The target was 50S ribosomal protein L22 from Pseudonocardia.

Target sequence: MMEVEHTTGRVTARSTQARVAADVARRALDRVEGMAATDAVQSLTFSAGHLCEPVARLIDAALAHATRVLHVPAALCVVESGEVGEGETVVRVRRQAHGLATWITTRTTSITVVLSVPILHSVSA

Starting binder sequence: SKSERYKKRLRELLGFAREYYRRYREEGDLRAKQMVEAIIEVMEILLAKLGLTMEEFMKMVEQQ

In silico complex, binder last:
Amino acid sequence: MMEVEHTTGRVTARSTQARVAADVARRALDRVEGMAATDAVQSLTFSAGHLCEPVARLIDAALAHATRVLHVPAALCVVESGEVGEGETVVRVRRQAHGLATWITTRTTSITVVLSVPILHSVSA
Amino acid sequence: SKSERYKKRLRELLGFAREYYRRYREEGDLRAKQMVEAIIEVMEILLAKLGLTMEEFMKMVEQQ
């Protein structure tokens, strides 16, 4: 589940159940911190193997909030920081051929991304 | 490096700020002036991450 919110000069997007290894997410964030958010999304989206896609989607969600809600030009948004932690474990039941059920657990990653955005303090005349 | 990415982005933001400042100067566009101020605030956040002042950064830009 992704949640997006903003404070003065910042847009924060968070996922609590990202389907990406924590070390992969950390390396992805380390690679793009300080970049234009648009470049970061592009870089992570076209990474080999698509392993960074969950991080790219999170940054893109933050960008969408900045452009649609805050009306900030996307080109001016910067990936300021990111945090990675243990996400919620997902448990699924898988049926097997002989009538037995097995438990499949999926470990997930918690990811938080912060963008710095230029917010106009007063846009009305 | 991380430091170089921040410096590259700062130069890009400076370029954006200069274009908005030109609109303000040449057209009297007060919204453009406000955008310059907003971009500077973003730059200050990045400068803080580098431990640099705006003055130090501008000197580095002039040397290149």

All structures here were modeled, so every effect on binding is a prediction rather than a measurement.

The first mutant, phenylalanine 16 to methionine with isoleucine 45 to lysine, was a predicted setback against the starting design, which remained the template for further substitutions. On the binder's first helix, Phe16 had rested against target Leu76, whereas methionine only grazed Ala75 and Leu76. On the second helix, Lys45 traded packing against target Glu80 for hydrogen bonds to the backbone of Gly9 and Val117, while binder Val42 lost target Ser116 and Val117. The new polar contacts apparently did not repay the lost packing.

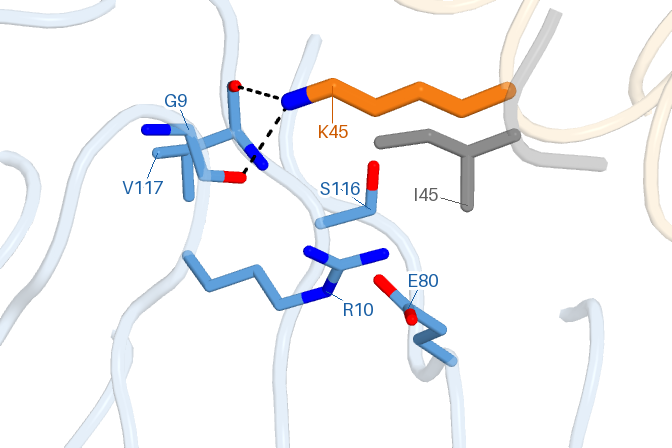
Isoleucine 45 to lysine, with the old side chain gray, the new one orange, and target Gly9, Arg10, Glu80, Ser116 and Val117 blue. Dashes in these pictures mark polar contacts in a single prediction; the discussion ignores those that don't recur across predictions.

With lysine 2 to methionine and tyrosine 6 to lysine, the binder was expected to bind far worse. In the template's first helix, Lys2 formed a salt bridge with target Glu33, and Tyr6 lay against the loop at Glu33 and Gly34. The mutant had no reliable placement, perhaps because that loop lost a charge partner and an aromatic cover together.

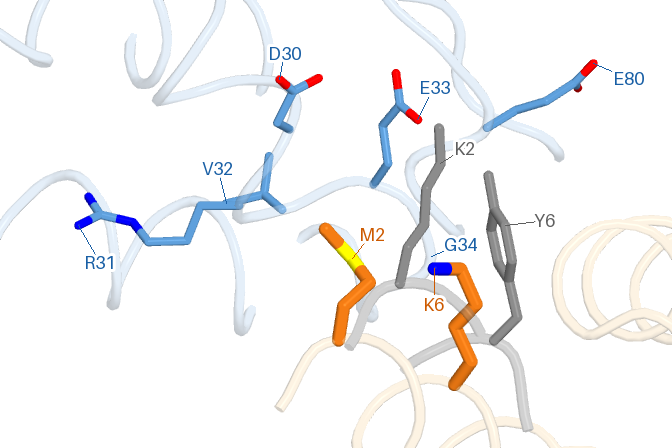
Lysine 2 to methionine and tyrosine 6 to lysine, near target Asp30 to Gly34 and Glu80.

Introduced together, lysine 2 to asparagine, methionine 35 to aspartate and leucine 46 to serine severely compromised predicted affinity. Besides Lys2's salt bridge, the binder gave up two hydrophobic side chains on its second helix: Met35, against target Pro118 and Leu120, and Leu46, against target Val78. Small polar residues are poor partners for such surfaces, but no dependable complex emerged to show which loss mattered most.

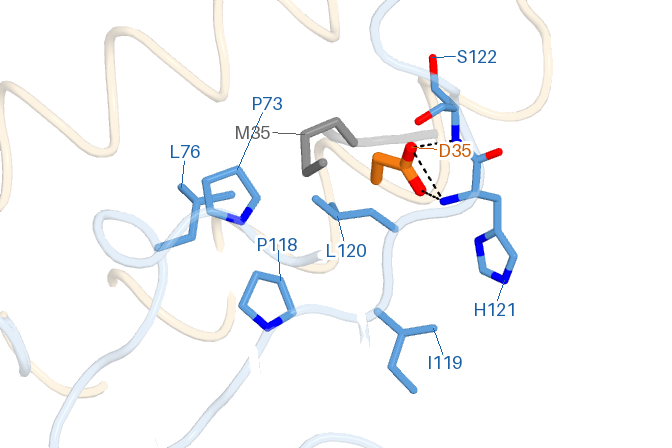
Methionine 35 to aspartate, near target Pro73, Leu76 and Pro118 to Ser122.

The leucine 50 to alanine mutant engaged the target more strongly in the model and became the template. Neither side chain at this second-helix position made lasting contact with the target. Elsewhere, binder Tyr6 gained a hydrogen bond and Lys49 a salt bridge, both to target Glu33, and Phe16 reached target Ala75. The benefit seemed indirect, possibly a small change in how the helices settled.

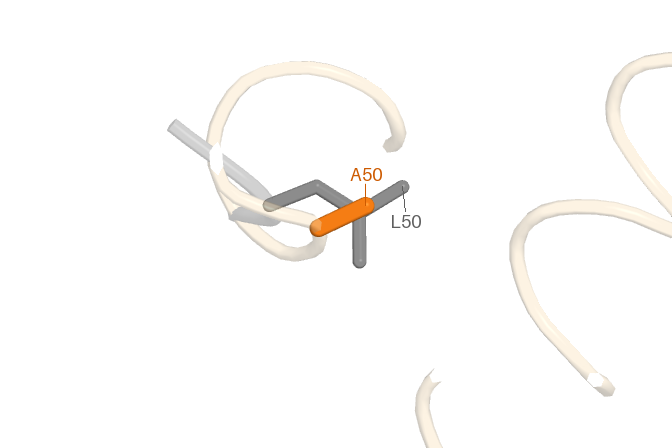
Leucine 50 to alanine, with no target residue near enough to show.

Predicted binding under tyrosine 6 to glutamate was badly impaired. The tyrosine had covered target Glu33 and Gly34 and hydrogen-bonded to Glu33, while the mutant could not be placed with confidence. Glutamate removed the ring and would have set a negative charge beside an acidic residue, both plausible costs.

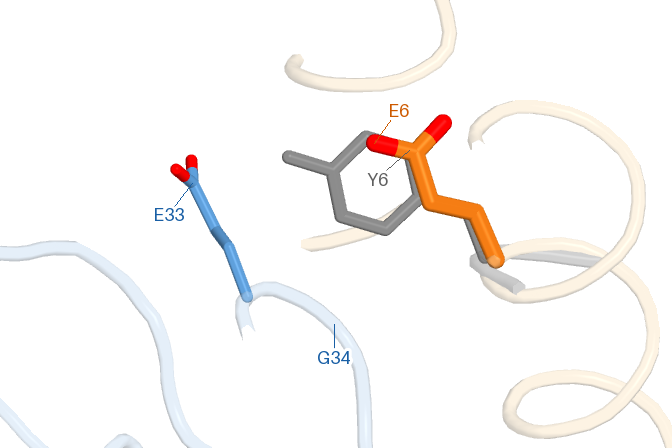
Tyrosine 6 to glutamate, overlaid on the template's pose beside target Glu33 and Gly34.

Tyrosine 6 to arginine amounted to a major predicted setback. Arginine barely reached target Glu33 and Gly34. Binder Lys2 gained a salt bridge to target Asp30, but Lys49 lost its bonds to Glu33 and Glu80, and Phe16 lost Ala75. Since either charge fared badly at position 6, the loop probably favored the tyrosine's flat ring and hydroxyl.

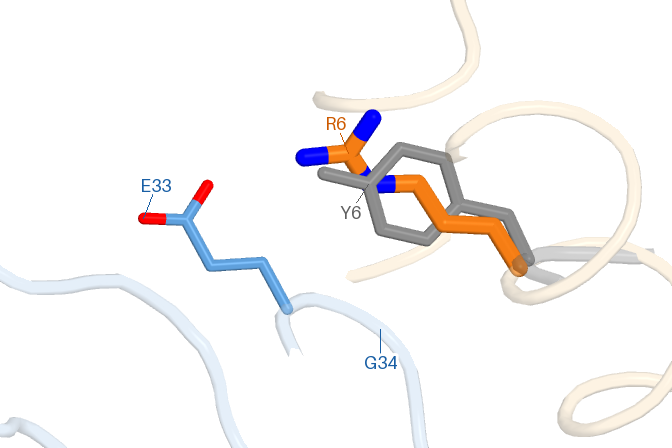
Tyrosine 6 to arginine, beside target Glu33 and Gly34.

Given phenylalanine 16 to alanine and alanine 38 to leucine, the binder was predicted to bind much worse. Phe16 had covered target Ala75 and Leu76, and Ala38, on the second helix, sat against target Pro118. The model found no convincing arrangement. One substitution may have left a gap and the other crowded a close fit, but their effects could not be separated.

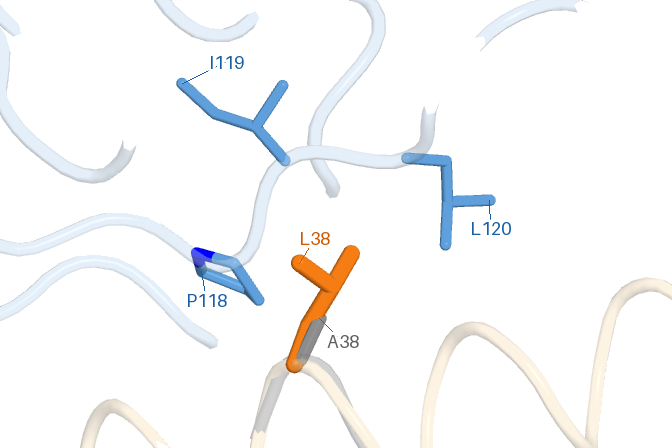
Alanine 38 to leucine, overlaid on the template's pose near target Pro118, Ile119 and Leu120.

Isoleucine 45 to alanine with lysine 49 to glycine gave a lower computed affinity. Both second-helix residues had leaned on target Glu80, and Lys49 had also bonded to its backbone and paired with target Glu33. Ala45 only brushed Arg10, Glu80 and Ser116 on the target, and Gly49 made no consistent contact. New packing by binder Val42 on target Val78 and binder Leu46 on target Gly34 evidently did not compensate.

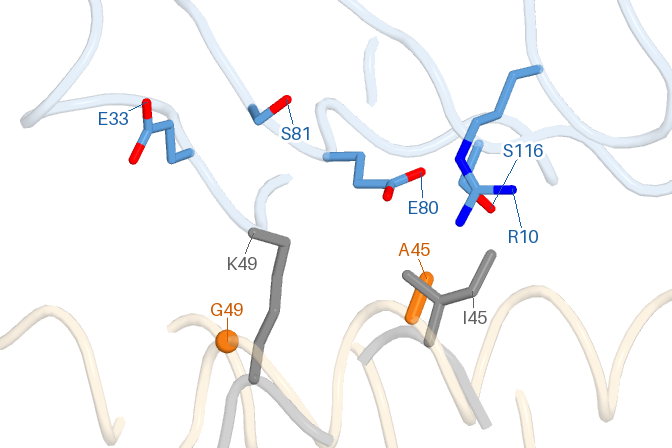
Isoleucine 45 to alanine and lysine 49 to glycine, near target Arg10, Glu33, Glu80, Ser81 and Ser116.

The mutant combining alanine 38 to valine and lysine 49 to arginine was modeled to engage the target far less strongly than the template, and its placement was uncertain. Valine added branched bulk facing target Pro118. Arginine kept the positive charge but offered a broader tip to target Glu33 and Glu80. Either change in shape could have been responsible.

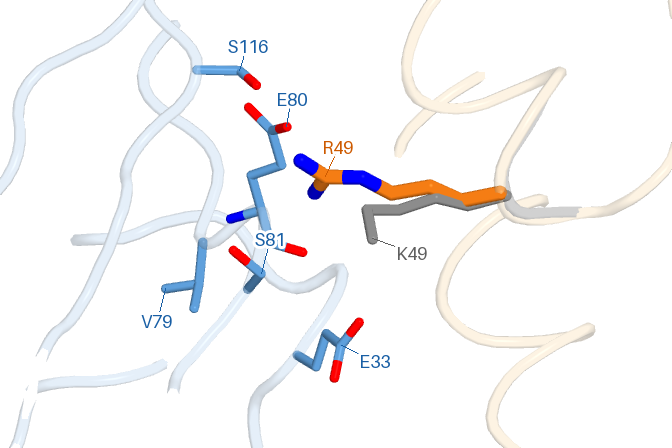
Lysine 49 to arginine, overlaid on the template's pose near target Glu33, Val79, Glu80, Ser81 and Ser116.

Under glutamine 34 to glutamate, predicted binding was essentially preserved, and the template was kept. The glutamine, on the second helix, only skimmed target Leu120, and glutamate skimmed Leu120 and Ser122. This position was probably peripheral enough to accept a charge.

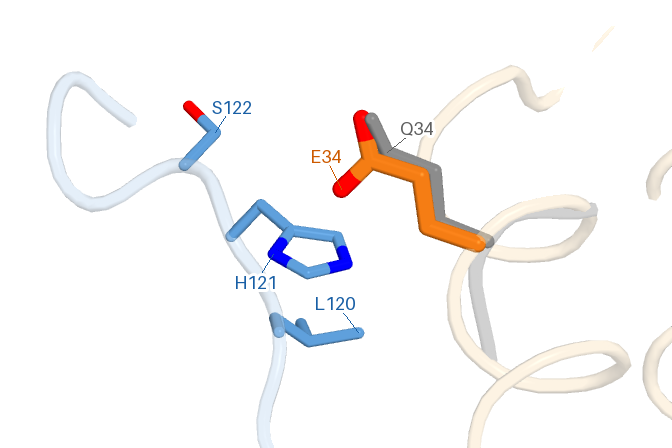
Glutamine 34 to glutamate, beside target Leu120, His121 and Ser122.

Tyrosine 6 to leucine with methionine 35 to histidine came out as a large predicted setback. Leucine lacked the ring and hydroxyl that had met target Glu33 and Gly34. Histidine put a stiffer, more polar group where binder Met35 had fitted among target Leu76, Pro118 and Leu120. No trustworthy pose resulted, and both substitutions were suspects.

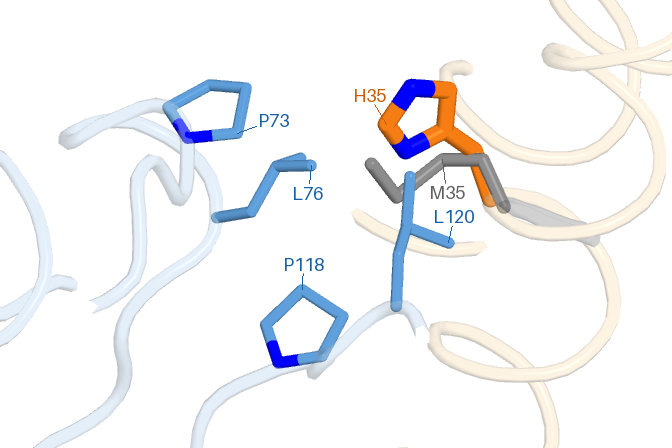
Methionine 35 to histidine, overlaid on the template's pose near target Pro73, Leu76, Pro118 and Leu120.

Once leucine 30 to isoleucine and isoleucine 45 to valine were made, the binder was expected to bind better, and this mutant became the template. Position 30, on the second helix, stayed clear of the target, while Val45 kept the packing against target Glu80. A smaller branched side chain thus seemed sufficient there, but the contacts did not explain the gain or assign it to either substitution.

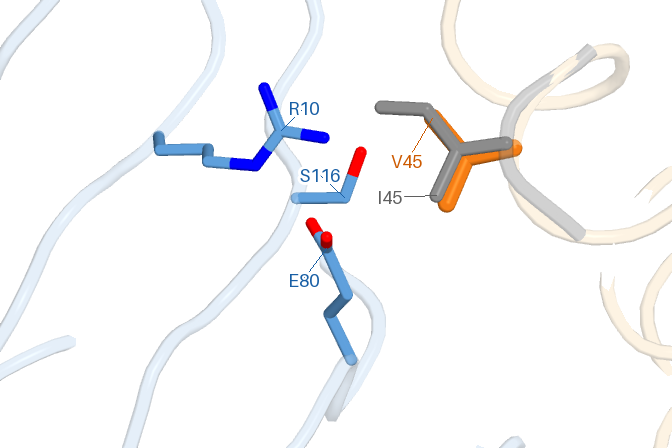
Isoleucine 45 to valine, near target Arg10, Glu80 and Ser116.

Tyrosine 6 to lysine, introduced with arginine 9 to methionine, left predicted affinity heavily compromised and the pose unresolved. Arg9, a helical turn beyond Tyr6, had lain against target Ala36 and Val78 and hydrogen-bonded to the backbone of Ala75. Methionine could mimic its hydrocarbon stem but not that bond. Losing Tyr6 might, however, have been enough by itself.

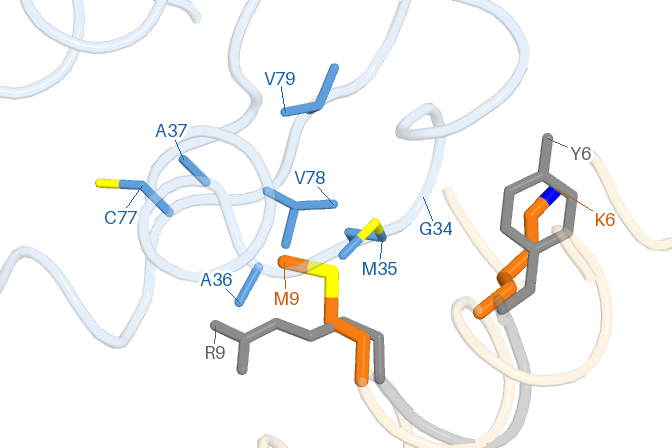
Arginine 9 to methionine and tyrosine 6 to lysine, overlaid on the template's pose near target Gly34 to Ala37 and Cys77 to Val79.

The mutant carrying phenylalanine 16 to leucine and lysine 49 to arginine engaged the target far more weakly in the prediction, with no well-defined complex. Leucine offered target Ala75 and Leu76 less surface than the ring had, and arginine may not have reproduced lysine's fit at target Glu33 and Glu80. Both substitutions were chemically conservative, yet the pair was poorly tolerated.

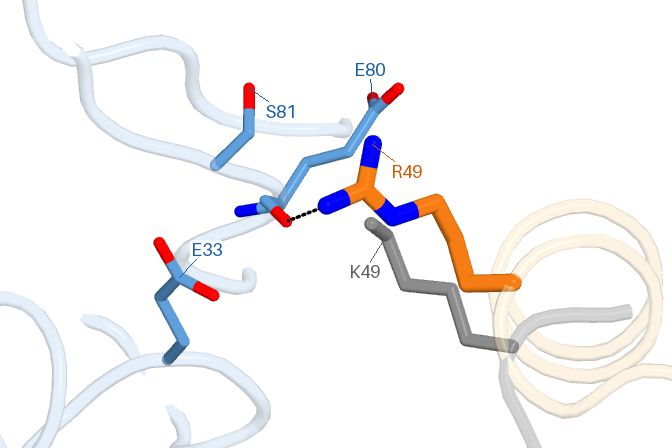
Lysine 49 to arginine, near target Glu33, Glu80 and Ser81.

Modeled binding under phenylalanine 16 to valine was greatly impaired. Valine still touched target Leu76 but no longer Ala75. On the other helix, binder Met35 lost target Pro118 and gained Pro73, and Val42 lost target Ser116. This lone substitution suggested that the large ring helped seat both helices, consistent with the decline of every mutant that had replaced it.

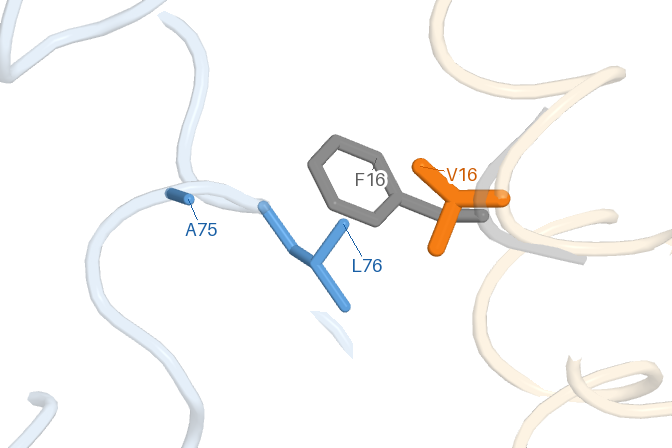
Phenylalanine 16 to valine, beside target Ala75 and Leu76.

For lysine 49 to threonine, the prediction was a severe setback. The lysine had bridged target Glu33 and Glu80, and the mutant had no credible placement. Threonine is short, uncharged and awkward in helices. Lost reach may have contributed, but the contacts did not explain why the earlier glycine mutant had suffered less.

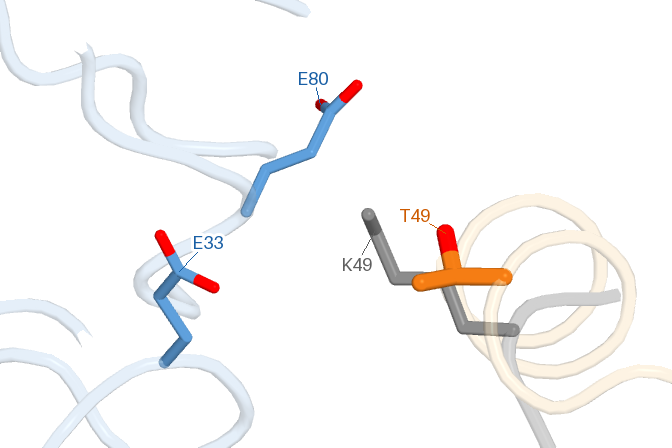
Lysine 49 to threonine, near target Glu33 and Glu80.

With tyrosine 20 to isoleucine, the binder was computed to bind worse. Tyr20, a turn beyond Phe16, had pressed against target Leu76, whereas isoleucine made no persistent contact. The shorter side chain probably left part of that hydrophobic patch uncovered.

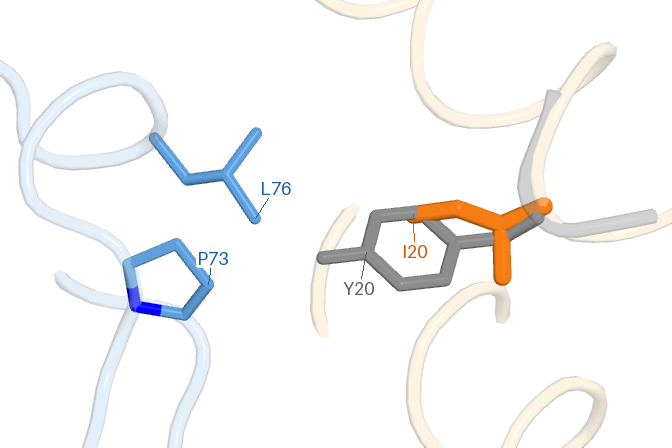
Tyrosine 20 to isoleucine, near target Pro73 and Leu76.

Together, arginine 5 to leucine, arginine 9 to lysine and glutamine 34 to isoleucine gave a sharply reduced predicted affinity and no settled pose. On the first helix, Arg5 had hydrogen-bonded to the target backbone at Asp30, Arg31 and Glu33, which leucine's side chain cannot do. Lysine might not have matched Arg9's bond to target Ala75. As Gln34 hardly met the target, the arginines were the likelier cause, though neither was tested alone.

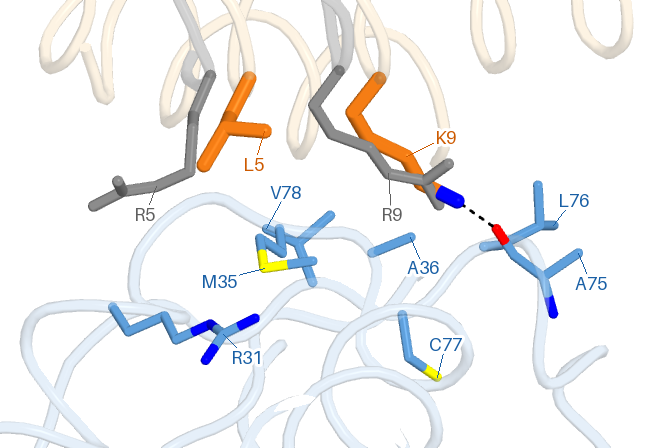
Arginine 5 to leucine and arginine 9 to lysine, near target Arg31, Met35, Ala36 and Ala75 to Val78.

The mutant with serine 3 to alanine, leucine 10 to alanine and isoleucine 40 to alanine was predicted to engage the target more strongly than the template, and replaced it. None of these positions, spread over both helices, held a steady target contact before or after. Binder Lys2 gained packing and a salt bridge at target Asp30, although it also neared the like-charged Arg26. Binder Tyr6 and Lys49 lost their polar bonds to target Glu33, and Arg5 lost target Met35. Alanine favors helices and may have adjusted their seating, but the contacts alone did not account for the improvement.

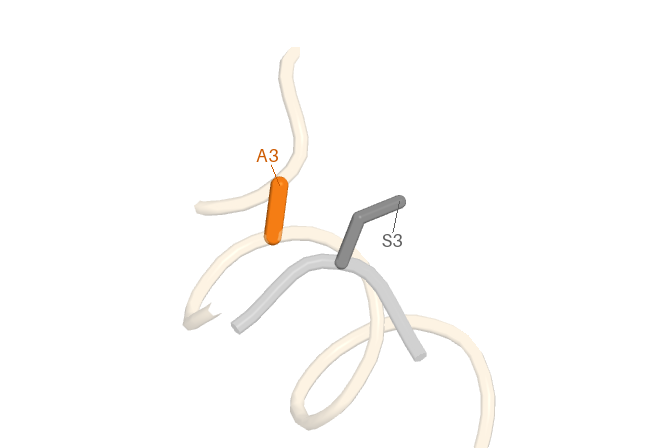
Serine 3 to alanine, with no target residue near enough to show.

That mutant was the best overall, with a confidently modeled interface and far better predicted binding than the starting design. It carried alanine at positions 3, 10, 40 and 50, isoleucine at 30 and valine at 45.

Final binder sequence: SKAERYKKRARELLGFAREYYRRYREEGDIRAKQMVEAIAEVMEVLLAKAGLTMEEFMKMVEQQ

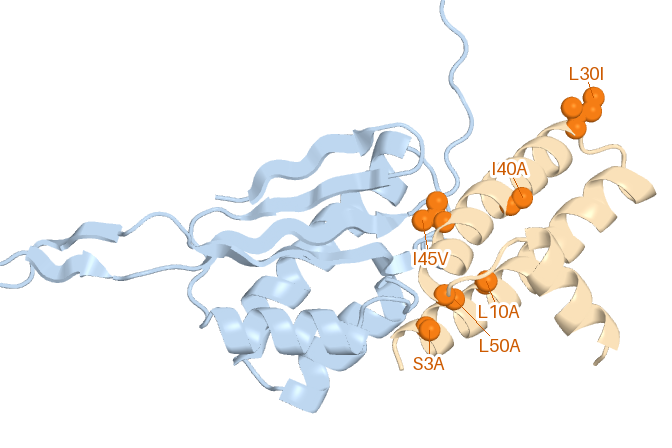
The final complex, with the target pale blue, the binder pale orange and side chains that differ from the start as orange spheres.

The predictions favored large aromatic side chains on the binder's first helix: Tyr6 against target Glu33, Gly34 and Glu80, and Phe16 and Tyr20 over target Leu76, supported by Leu13. Each aromatic was costly to replace alone. They also favored keeping Lys2 for target Asp30 and Glu33, and Arg5 and Arg9 for backbone hydrogen bonds, though these were only changed in combinations.

On the second helix, the favored surface was nonpolar: binder Met35, Ala38, Ile39 and Val42 around target Pro118, Val45 against Glu80, and Leu46 against Val78. Lysine remained the preferred residue at binder position 49, although it was no longer among the final interface contacts.

The predictions argued against charge at binder position 6 and smaller side chains at 16 and 20 and, less conclusively, against polar residues at 35 or 46, added bulk at 38, and lysine or alanine at 45. Every improved mutant left the main contact residues intact and included a change away from the interface, most often to alanine.